Target, a bacterial HPt domain-containing protein: MTETILNQSMIKDIQDVMGDEAIEVISELIHSFLRDAPKQIVKMKDGVVENDREVVLLAAHTLKGSSANIGAEFLSSTSFELEMTAESDDIPLILSKINNIENAFNTTKAELQRVASNF

Starting binder, a nanobody: DVQLQESGGGSVQAGGSLTLSCTASGLDLSSYWNGWYRQAPGKERELIATILDDGRTAYKDSVQGRFIITRDNTGDNTKSTVTLQMNRLKPEDTAVYYCNTINLLLDDETWGQGTRVTVSS

In silico complex, binder last:
């Protein structure tokens, strides 16, 4: 399994433009994602429990977008797979896709924590 | 997938102004950090202006006070244009200008063809 490479070019570029405040702004982006993404996963699980597939779909849609924004392409792709099928899949398959999303999130979280540790 | 399109470049006398525009197919720029980059002949591409998803802006010292980055979310809110207003242009601003999104975890970046700006003395 290949680790995602830190985008050192992006960090340097932001520092060149924002100076000393670059670390604060990048940290805000990371913390916002790490705070909000788990909430979407909880909403997916709650949607299954409550038999509310629209809730599952909307949470998957939201996580797809926020993951794409930070460049977490695999997490975005796995969220999209659930978004596309939330209304039609049987419950065991939906739960399997939520598990895939959780695993992808844990990988993304580790990558973002590595970025933050270089501050 | 995503294709960035820069426009608005051209030739201008020193002291003049130009406005560059950036659009993307397949992506809503308003949800991202965006930046304008430039690459002068024989130099590396450099970020010169950025606009964050919440609208905060920052500029490299060489363009601070002369260049203004904006993002226009008018009308139906389904599409955004990122703009760079360039004032009081100098010959050293001569470059190909590119826009792009700014992401933490990209392992590969996609660039448009850019738009050429030439500033004569």
């Amino acid at each position: 399994m290949t680790e995602t490479i830190l985008n050192q070019s992006m960090i340097k570029d932001i520092q060149d433009v924002m100076g000393d405040e670059a670390i604060e702004v990048i940290s805000e982006l990371i913390h916002s994602f790490l705070r909000d993404a788990p909430k979407q996963i909880v909403k997916m699980k709650d949607g299954v429990v409550e038999n509310d597939r629209e809730v599952v779909l909307l949470a998957a849609h939201t996580l797809k977008g926020s993951s794409a924004n930070i460049g977490a392409e695999f997490l975005s792709s796995t969220s999209f797979e659930l978004e596309m099928t939330a209304e039609s899949d049987d419950i065991p398959l939906i739960l399997s896709k939520i598990n895939n999303i959780e695993n992808a999130f844990n990988t993304t979280k580790a990558e973002l924590q590595r970025v933050a540790s270089n501050f | 997938d995503v294709q960035l399109q820069e426009s608005g470049g051209g030739s201008v006398q020193a002291g003049g102004s130009l406005t560059l525009s950036c659009t993307a197919s397949g992506l809503d720029l308003s949800s991202y950090w965006n930046g304008w980059y430039r690459q002068a002949p024989g130099k590396e591409r450099e970020l010169i202006a950025t606009i964050l998803d919440d609208g905060r802006t920052a500029y490299k010292d060489s363009v601070q006070g002369r260049f203004i980055i904006t993002r226009d979310n008018t009308g139906d809110n389904t599409k955004s244009t990122v703009t760079l207003q360039m004032n009081r242009l100098k010959p050293e601003d001569t470059a190909v200008y590119y826009c792009n999104t700014i992401n933490l975890l990209l392992d590969d970046e996609t660039w448009g063809q850019g738009t050429r700006v030439t500033v004569s003395s």

The site combined a largely hydrophobic helical surface of the target, including Met10, Ile14, Met18, Ile26 and Leu29, with a loop around Asn7 and a helix end around Asn69. Residues are numbered sequentially along each chain, not by an antibody scheme. All structures and binding outcomes here were computed predictions, and none was measured experimentally.

## Variant 1: S31W, D107L

In the starting binder, Ser31 in CDR1 made a backbone hydrogen bond with target Asn69, while Asp107 in CDR3 had no consistent partner. With both replaced, predicted affinity increased greatly, and this variant became the current lead.

Trp31 lay against target Thr62 and Gly65, Leu107 met target Ile5, and binder Leu105 gained target Thr4. Glycine leaves room on a helix surface for a flat ring, and leucine suits a nonpolar neighbour better than aspartate does, so either change may have helped.

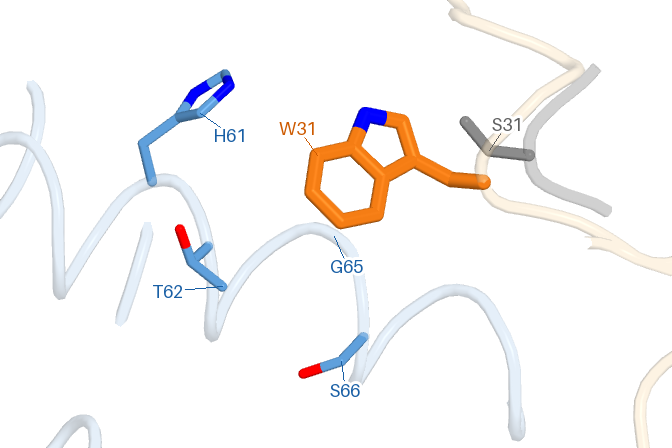
S31W near target His61, Thr62, Gly65 and Ser66, with the old side chain gray, the new one orange and target residues blue. Here and below, any dashes link polar atoms that lie close in one sampled model; the text follows the consensus of the predictions, so the two can differ.

## Variant 2: D53E, Y59L, L104F

In CDR2, Asp53 hydrogen-bonded to target Asn69 and Tyr59 grazed target Val17. Leu104 in CDR3 sat among target Leu6, Met10, Ile11, Ile26 and Ile30, with backbone hydrogen bonds to target Asn7 and Ile70. The variant was far inferior to the current lead by the score.

Glu53 lost the hydrogen bond, and Leu59 stayed marginal. Phe104 exchanged target Leu6 and Met10 for Leu29 and Ile70, and the loop's backbone bonds to Ile70 disappeared. The ring may have displaced CDR3.

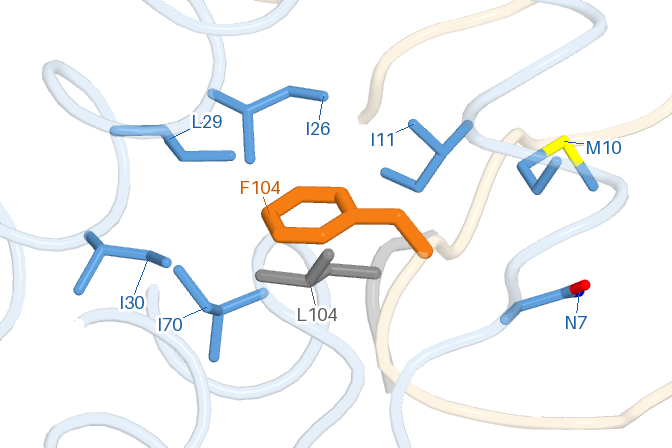
L104F among target Asn7, Met10, Ile11, Ile26, Leu29, Ile30 and Ile70.

## Variant 3: Y59N, L106P

Binder Tyr59 was peripheral, whereas Leu106 in CDR3 touched target Glu73 and made a backbone hydrogen bond with target Asn7. This pair of changes decreased predicted affinity.

Asn59 remained peripheral, and Pro106 met target Glu3. Both Pro106 and binder Asn103 lacked the bond to target Asn7. Proline has no amide hydrogen and restricts the backbone, which plausibly disturbed this loop.

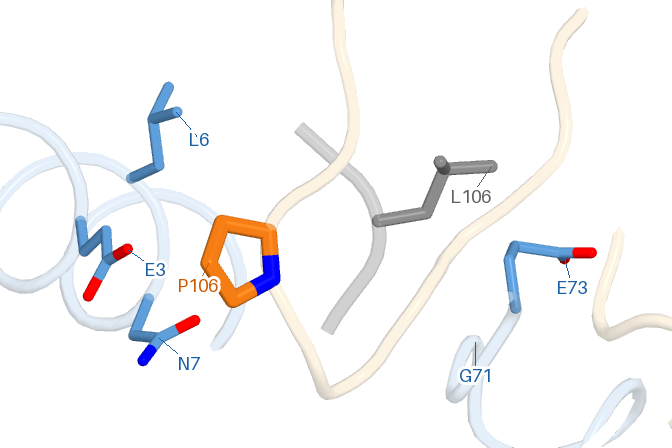
L106P beside target Glu3, Asn7 and Glu73.

## Variant 4: Y32W, L105Y

Tyr32 in CDR1 rested on target Ala68 and Asn69. Leu105 in CDR3 contacted target Thr4, Gly71, Ala72 and Leu112, and bonded to the backbone of Ile70. The variant was predicted to bind much more weakly.

It could not be placed reliably on the target, so its contacts were unknown. One or both larger rings may have exceeded the available space.

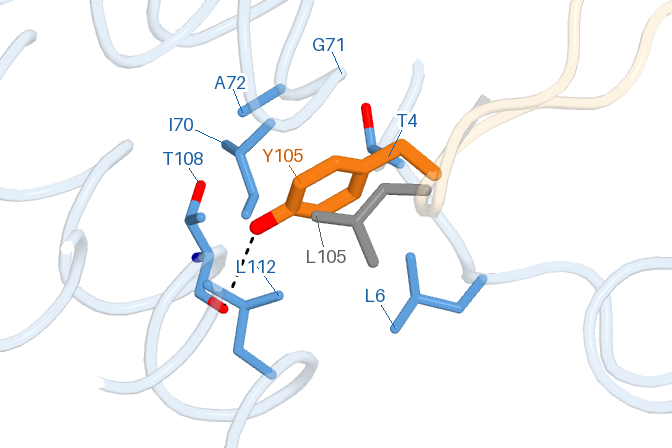
L105Y with target Thr4, Gly71, Ala72 and Leu112.

## Variant 5: T50P, L104A

Thr50 in CDR2 only brushed target Val17 and Met18, while binder Leu104 filled the hydrophobic pocket around target Ile11 and Ile26. Predicted affinity decreased sharply.

Pro50 touched target Val17, but Ala104 held no stable contact, and binder Asn103 lost target Asn7 and Gly71. Emptying the pocket was a likely cause, although proline could also have distorted its strand.

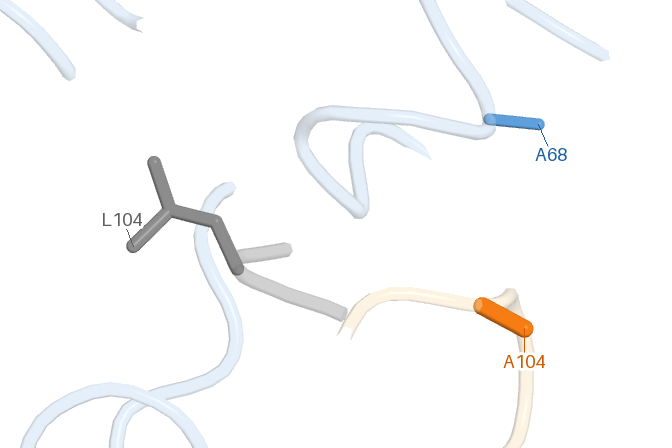
L104A near target Ala68, with the old binder laid onto the new pose.

## Variant 6: W31S, L107M

Binder Trp31, which covered target Thr62 and Gly65, returned to serine, and binder Leu107, next to target Ile5, became methionine. By the score, the result was far inferior.

Ser31 hardly reached target Asn69, and Met107 lay against target Gly71 and Glu73 instead of Ile5. Both positions thus gave up their contacts from variant 1, which suggested that these mattered without separating their contributions.

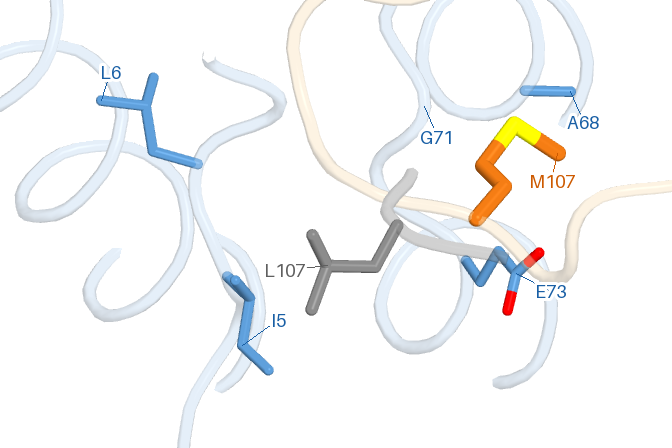
L107M with target Ile5, Gly71 and Glu73.

## Variant 7: L52I, D53G

These CDR2 neighbours had different partners: Leu52 touched target Met18, and Asp53 bonded to target Asn69. Replacing them brought a large decrease in predicted affinity.

Ile52 kept its partner, but Gly53 lost the bond, and binder Tyr32 came away from target Ala68 and Asn69. Aspartate may have helped hold this edge of the interface together.

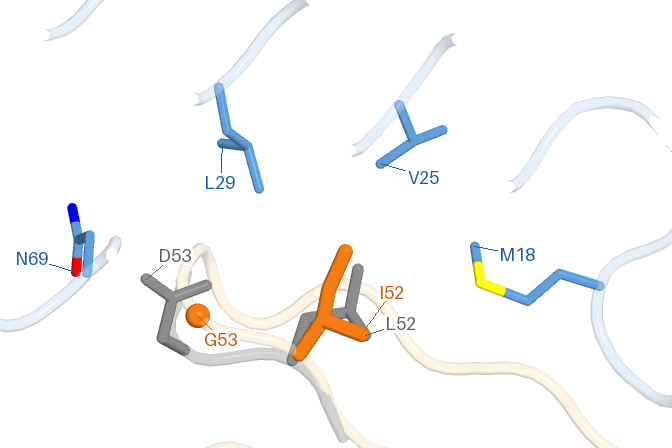
L52I and D53G near target Met18, Val25, Leu29 and Asn69, with the old binder laid onto the new pose.

## Variant 8: I102F, L104F

Ile102 in CDR3 lay on target Met10 and Ile14, beside the pocket holding binder Leu104. With two phenylalanines, the nanobody was predicted to bind far more weakly.

Phe102 retained both partners. Phe104 gained target Ile14 and Leu29 but lost Leu6, Met10, Ile30 and the backbone bond to Ile70. As in variant 2, the ring seemed unable to sit as leucine had.

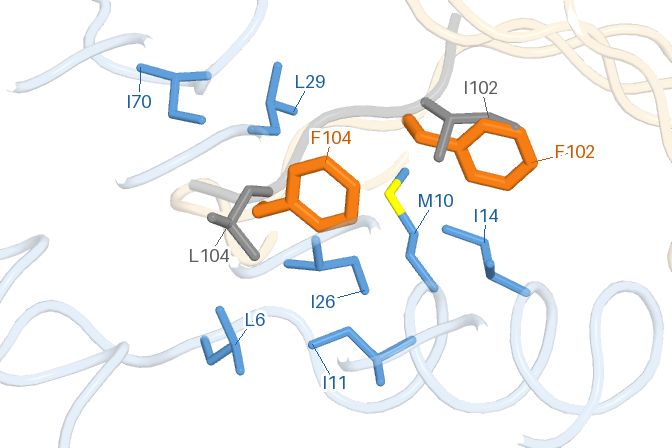
I102F and L104F among target Met10, Ile11, Ile14, Ile26 and Leu29.

## Variant 9: T50F, R56Y, A58L

Within CDR2, Thr50 skimmed target Val17 and Met18, Arg56 formed a salt bridge with target Glu28, and Ala58 touched target Met18. This combination proved much inferior by the score.

No dependable binding geometry emerged. Tyrosine cannot supply arginine's charge, and two enlarged side chains might have crowded target Met18, but neither explanation could be checked.

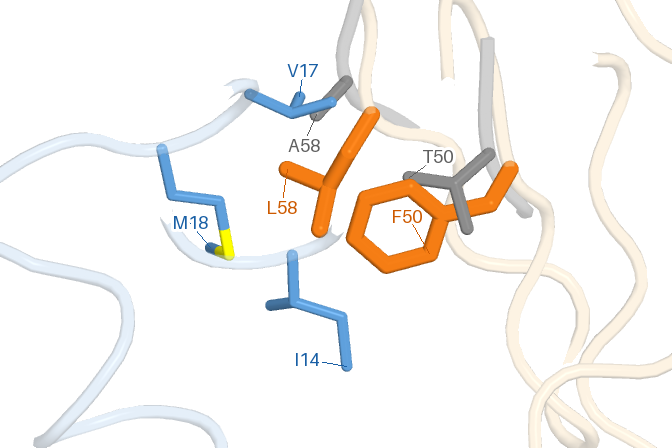
A58L and T50F with target Ile14, Val17 and Met18.

## Variant 10: L52V, D53N, L106S

Binder Leu52 contacted target Met18, binder Asp53 bonded to target Asn69, and binder Leu106 engaged target Asn7 and Glu73. Predicted affinity decreased steeply.

The modelled complex was too uncertain to explain why. Valine and serine both offer less nonpolar surface than leucine, and asparagine removes a charge, so several losses may have added up.

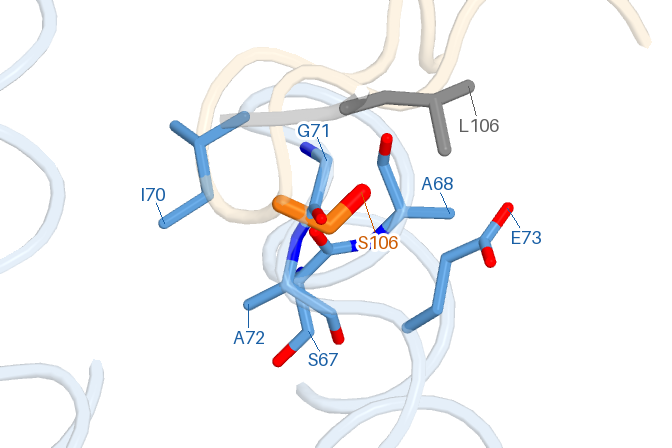
L106S near target Ile70, Gly71 and Glu73, with the variant laid onto the earlier design's pose.

## Variant 11: Y32F, A58Y

Binder Tyr32, against target Ala68 and Asn69, lost its hydroxyl, while binder Ala58, against target Met18, gained a ring. Predicted affinity was essentially unchanged, and variant 1 remained the current lead.

Both new residues kept the old partners. The hydroxyl therefore appeared dispensable, and position 58 seemed to have room for a larger side chain.

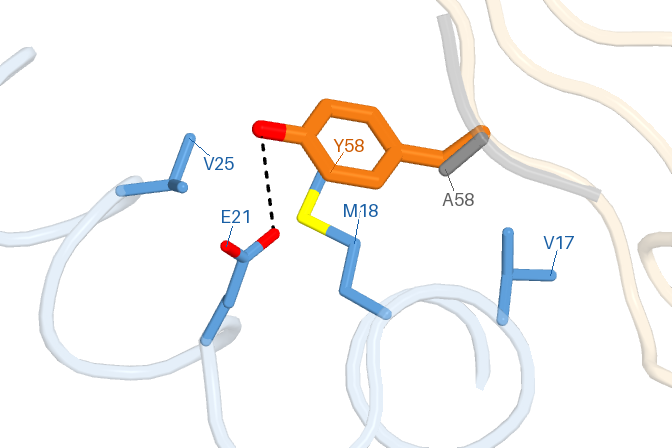
A58Y beside target Val17, Met18, Glu21 and Val25.

## Variant 12: D53W, R56N

These changes affected two polar links of CDR2, from Asp53 to target Asn69 and from Arg56 to target Glu28. Much weaker binding was predicted.

Trp53 settled against target Val25 and Leu29, Asn56 found no lasting partner, and binder Trp31 lost target Gly65. Binder Trp33 and Leu52 gained hydrophobic contacts, but the extra packing apparently did not make up for the losses.

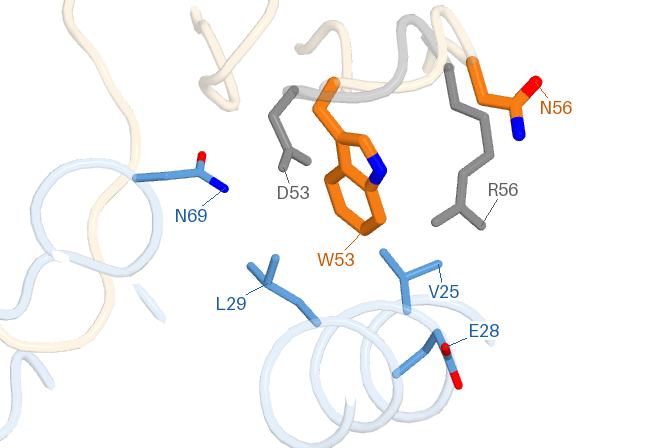
D53W and R56N with target Val25, Glu28, Leu29 and Asn69.

## Variant 13: W31L, W33Y

In CDR1, Trp31 lay over target Thr62 and Gly65, and Trp33 spanned target Met10, Ile14, Val25, Ile26 and Leu29. Without these tryptophans, the design was far inferior by the score.

The prediction gave no trustworthy arrangement of the two proteins. Smaller side chains may have failed to cover the surfaces reached by the broad indole rings.

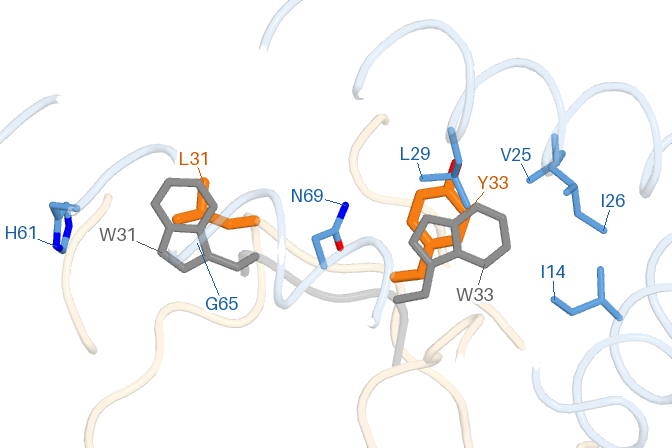
W33Y and W31L with target Ile14, Val25, Ile26, Leu29 and Gly65.

## Variant 14: I102Y, L104I

Binder Ile102, on target Met10 and Ile14, became tyrosine, and the pocket-filling binder Leu104 became its isomer. Predicted affinity decreased greatly.

Tyr102 preserved its contacts, but Ile104 touched only target Leu29 and Ile70 and lost its backbone bonds. Binder Asn103 also let go of target Asn7. Isoleucine branches nearer the backbone than leucine, so the pocket probably selected for shape as well as hydrophobicity.

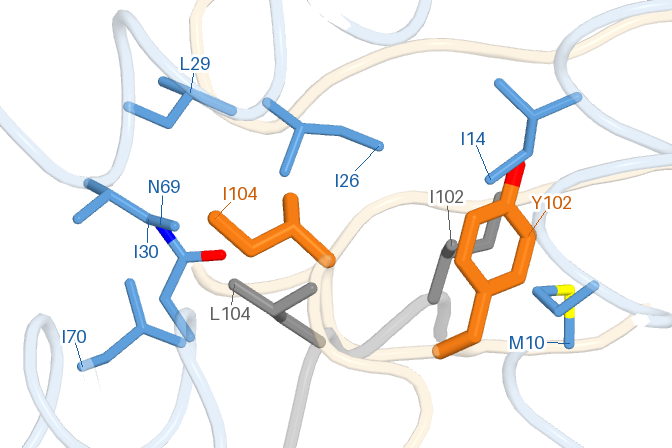
L104I and I102Y among target Met10, Ile14, Leu29 and Ile70.

## Variant 15: L52F, I102L, N103I

Binder Leu52 touched target Met18, and binder Ile102 touched target Met10 and Ile14. Asn103 in CDR3 contacted target Gly71 and made a backbone bond with target Asn7. The variant was predicted to bind more tightly and became the current lead.

Phe52 reached target Val25 as well as Met18, Leu102 kept its partners, and Ile103 retained the backbone bond. Binder Glu109 gained a hydrogen bond to target Ser9, although binder Leu104 lost its bond to target Ile70. Wider hydrophobic coverage may have helped, but no change was tested alone.

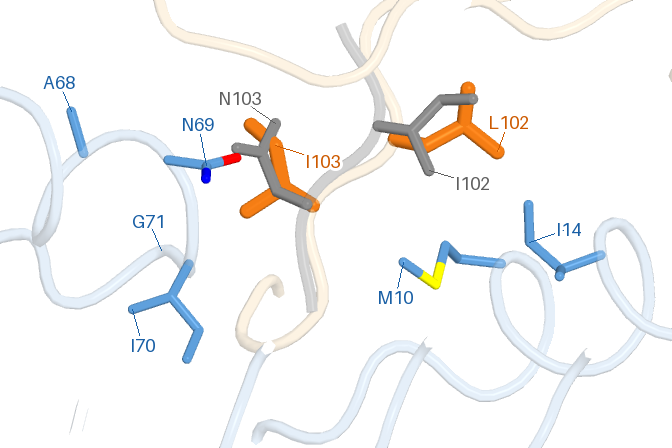
N103I and I102L near target Met10, Ile14, Asn69 and Gly71.

## Variant 16: W31R, Y32D, L104F

In the new lead, Trp31 rested on target Gly65, Tyr32 lay on target Ala68 and Asn69, and Leu104 still occupied its pocket. Against that lead, the variant was predicted to bind far more weakly.

Its position on the target was unresolved. Charged residues probably substituted poorly for the CDR1 rings, and Phe104 may again have fitted badly.

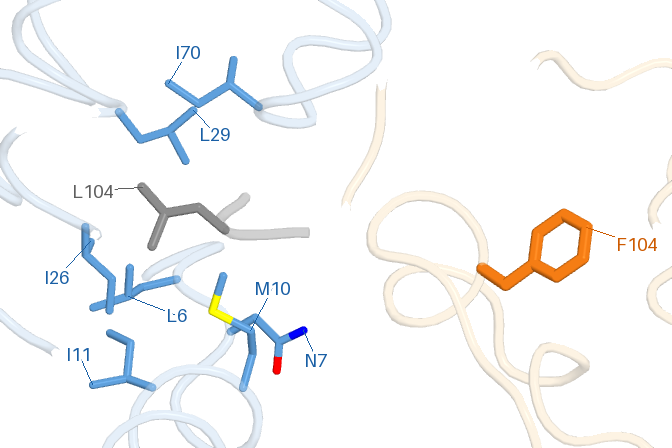
L104F among target Leu6, Met10, Ile11 and Ile26, with the variant laid onto the earlier design's pose.

## The resulting design

Variant 15 was the best overall and far superior to the start by the score. It carried S31W, L52F, I102L, N103I and D107L.

Final sequence: DVQLQESGGGSVQAGGSLTLSCTASGLDLSWYWNGWYRQAPGKERELIATIFDDGRTAYKDSVQGRFIITRDNTGDNTKSTVTLQMNRLKPEDTAVYYCNTLILLLLDETWGQGTRVTVSS

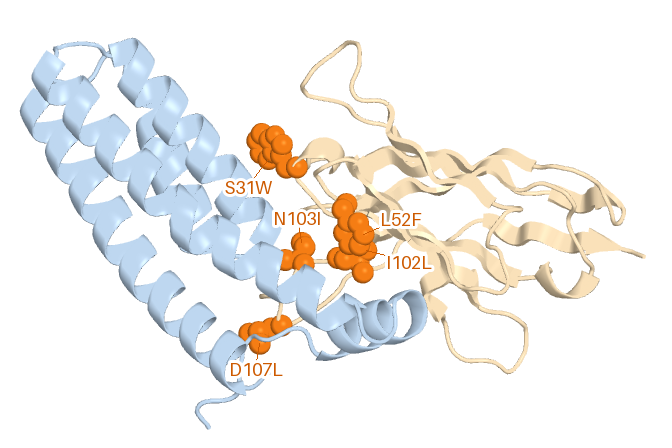
The final complex, with the target pale blue, the binder pale orange and side chains that differ from the start as orange spheres.

The predictions favored a hydrophobic centre, with binder Leu104 in the pocket, Trp33 across the target helices, and Leu102 and Leu105 alongside. Around it, they favored aromatic binder residues at 31, 32 and 52, leucine at 107 beside target Ile5, and a CDR3 backbone able to hydrogen-bond with target Asn7 and Ile70. Binder Asp53 and Arg56 supplied polar links to target Asn69 and Glu28.

Because changes always came in groups, these preferences remained inferences. The predictions argued against phenylalanine, alanine or isoleucine at binder position 104, proline at 106, non-aromatic replacements for the CDR1 rings, and giving up the polar links of CDR2 for extra bulk.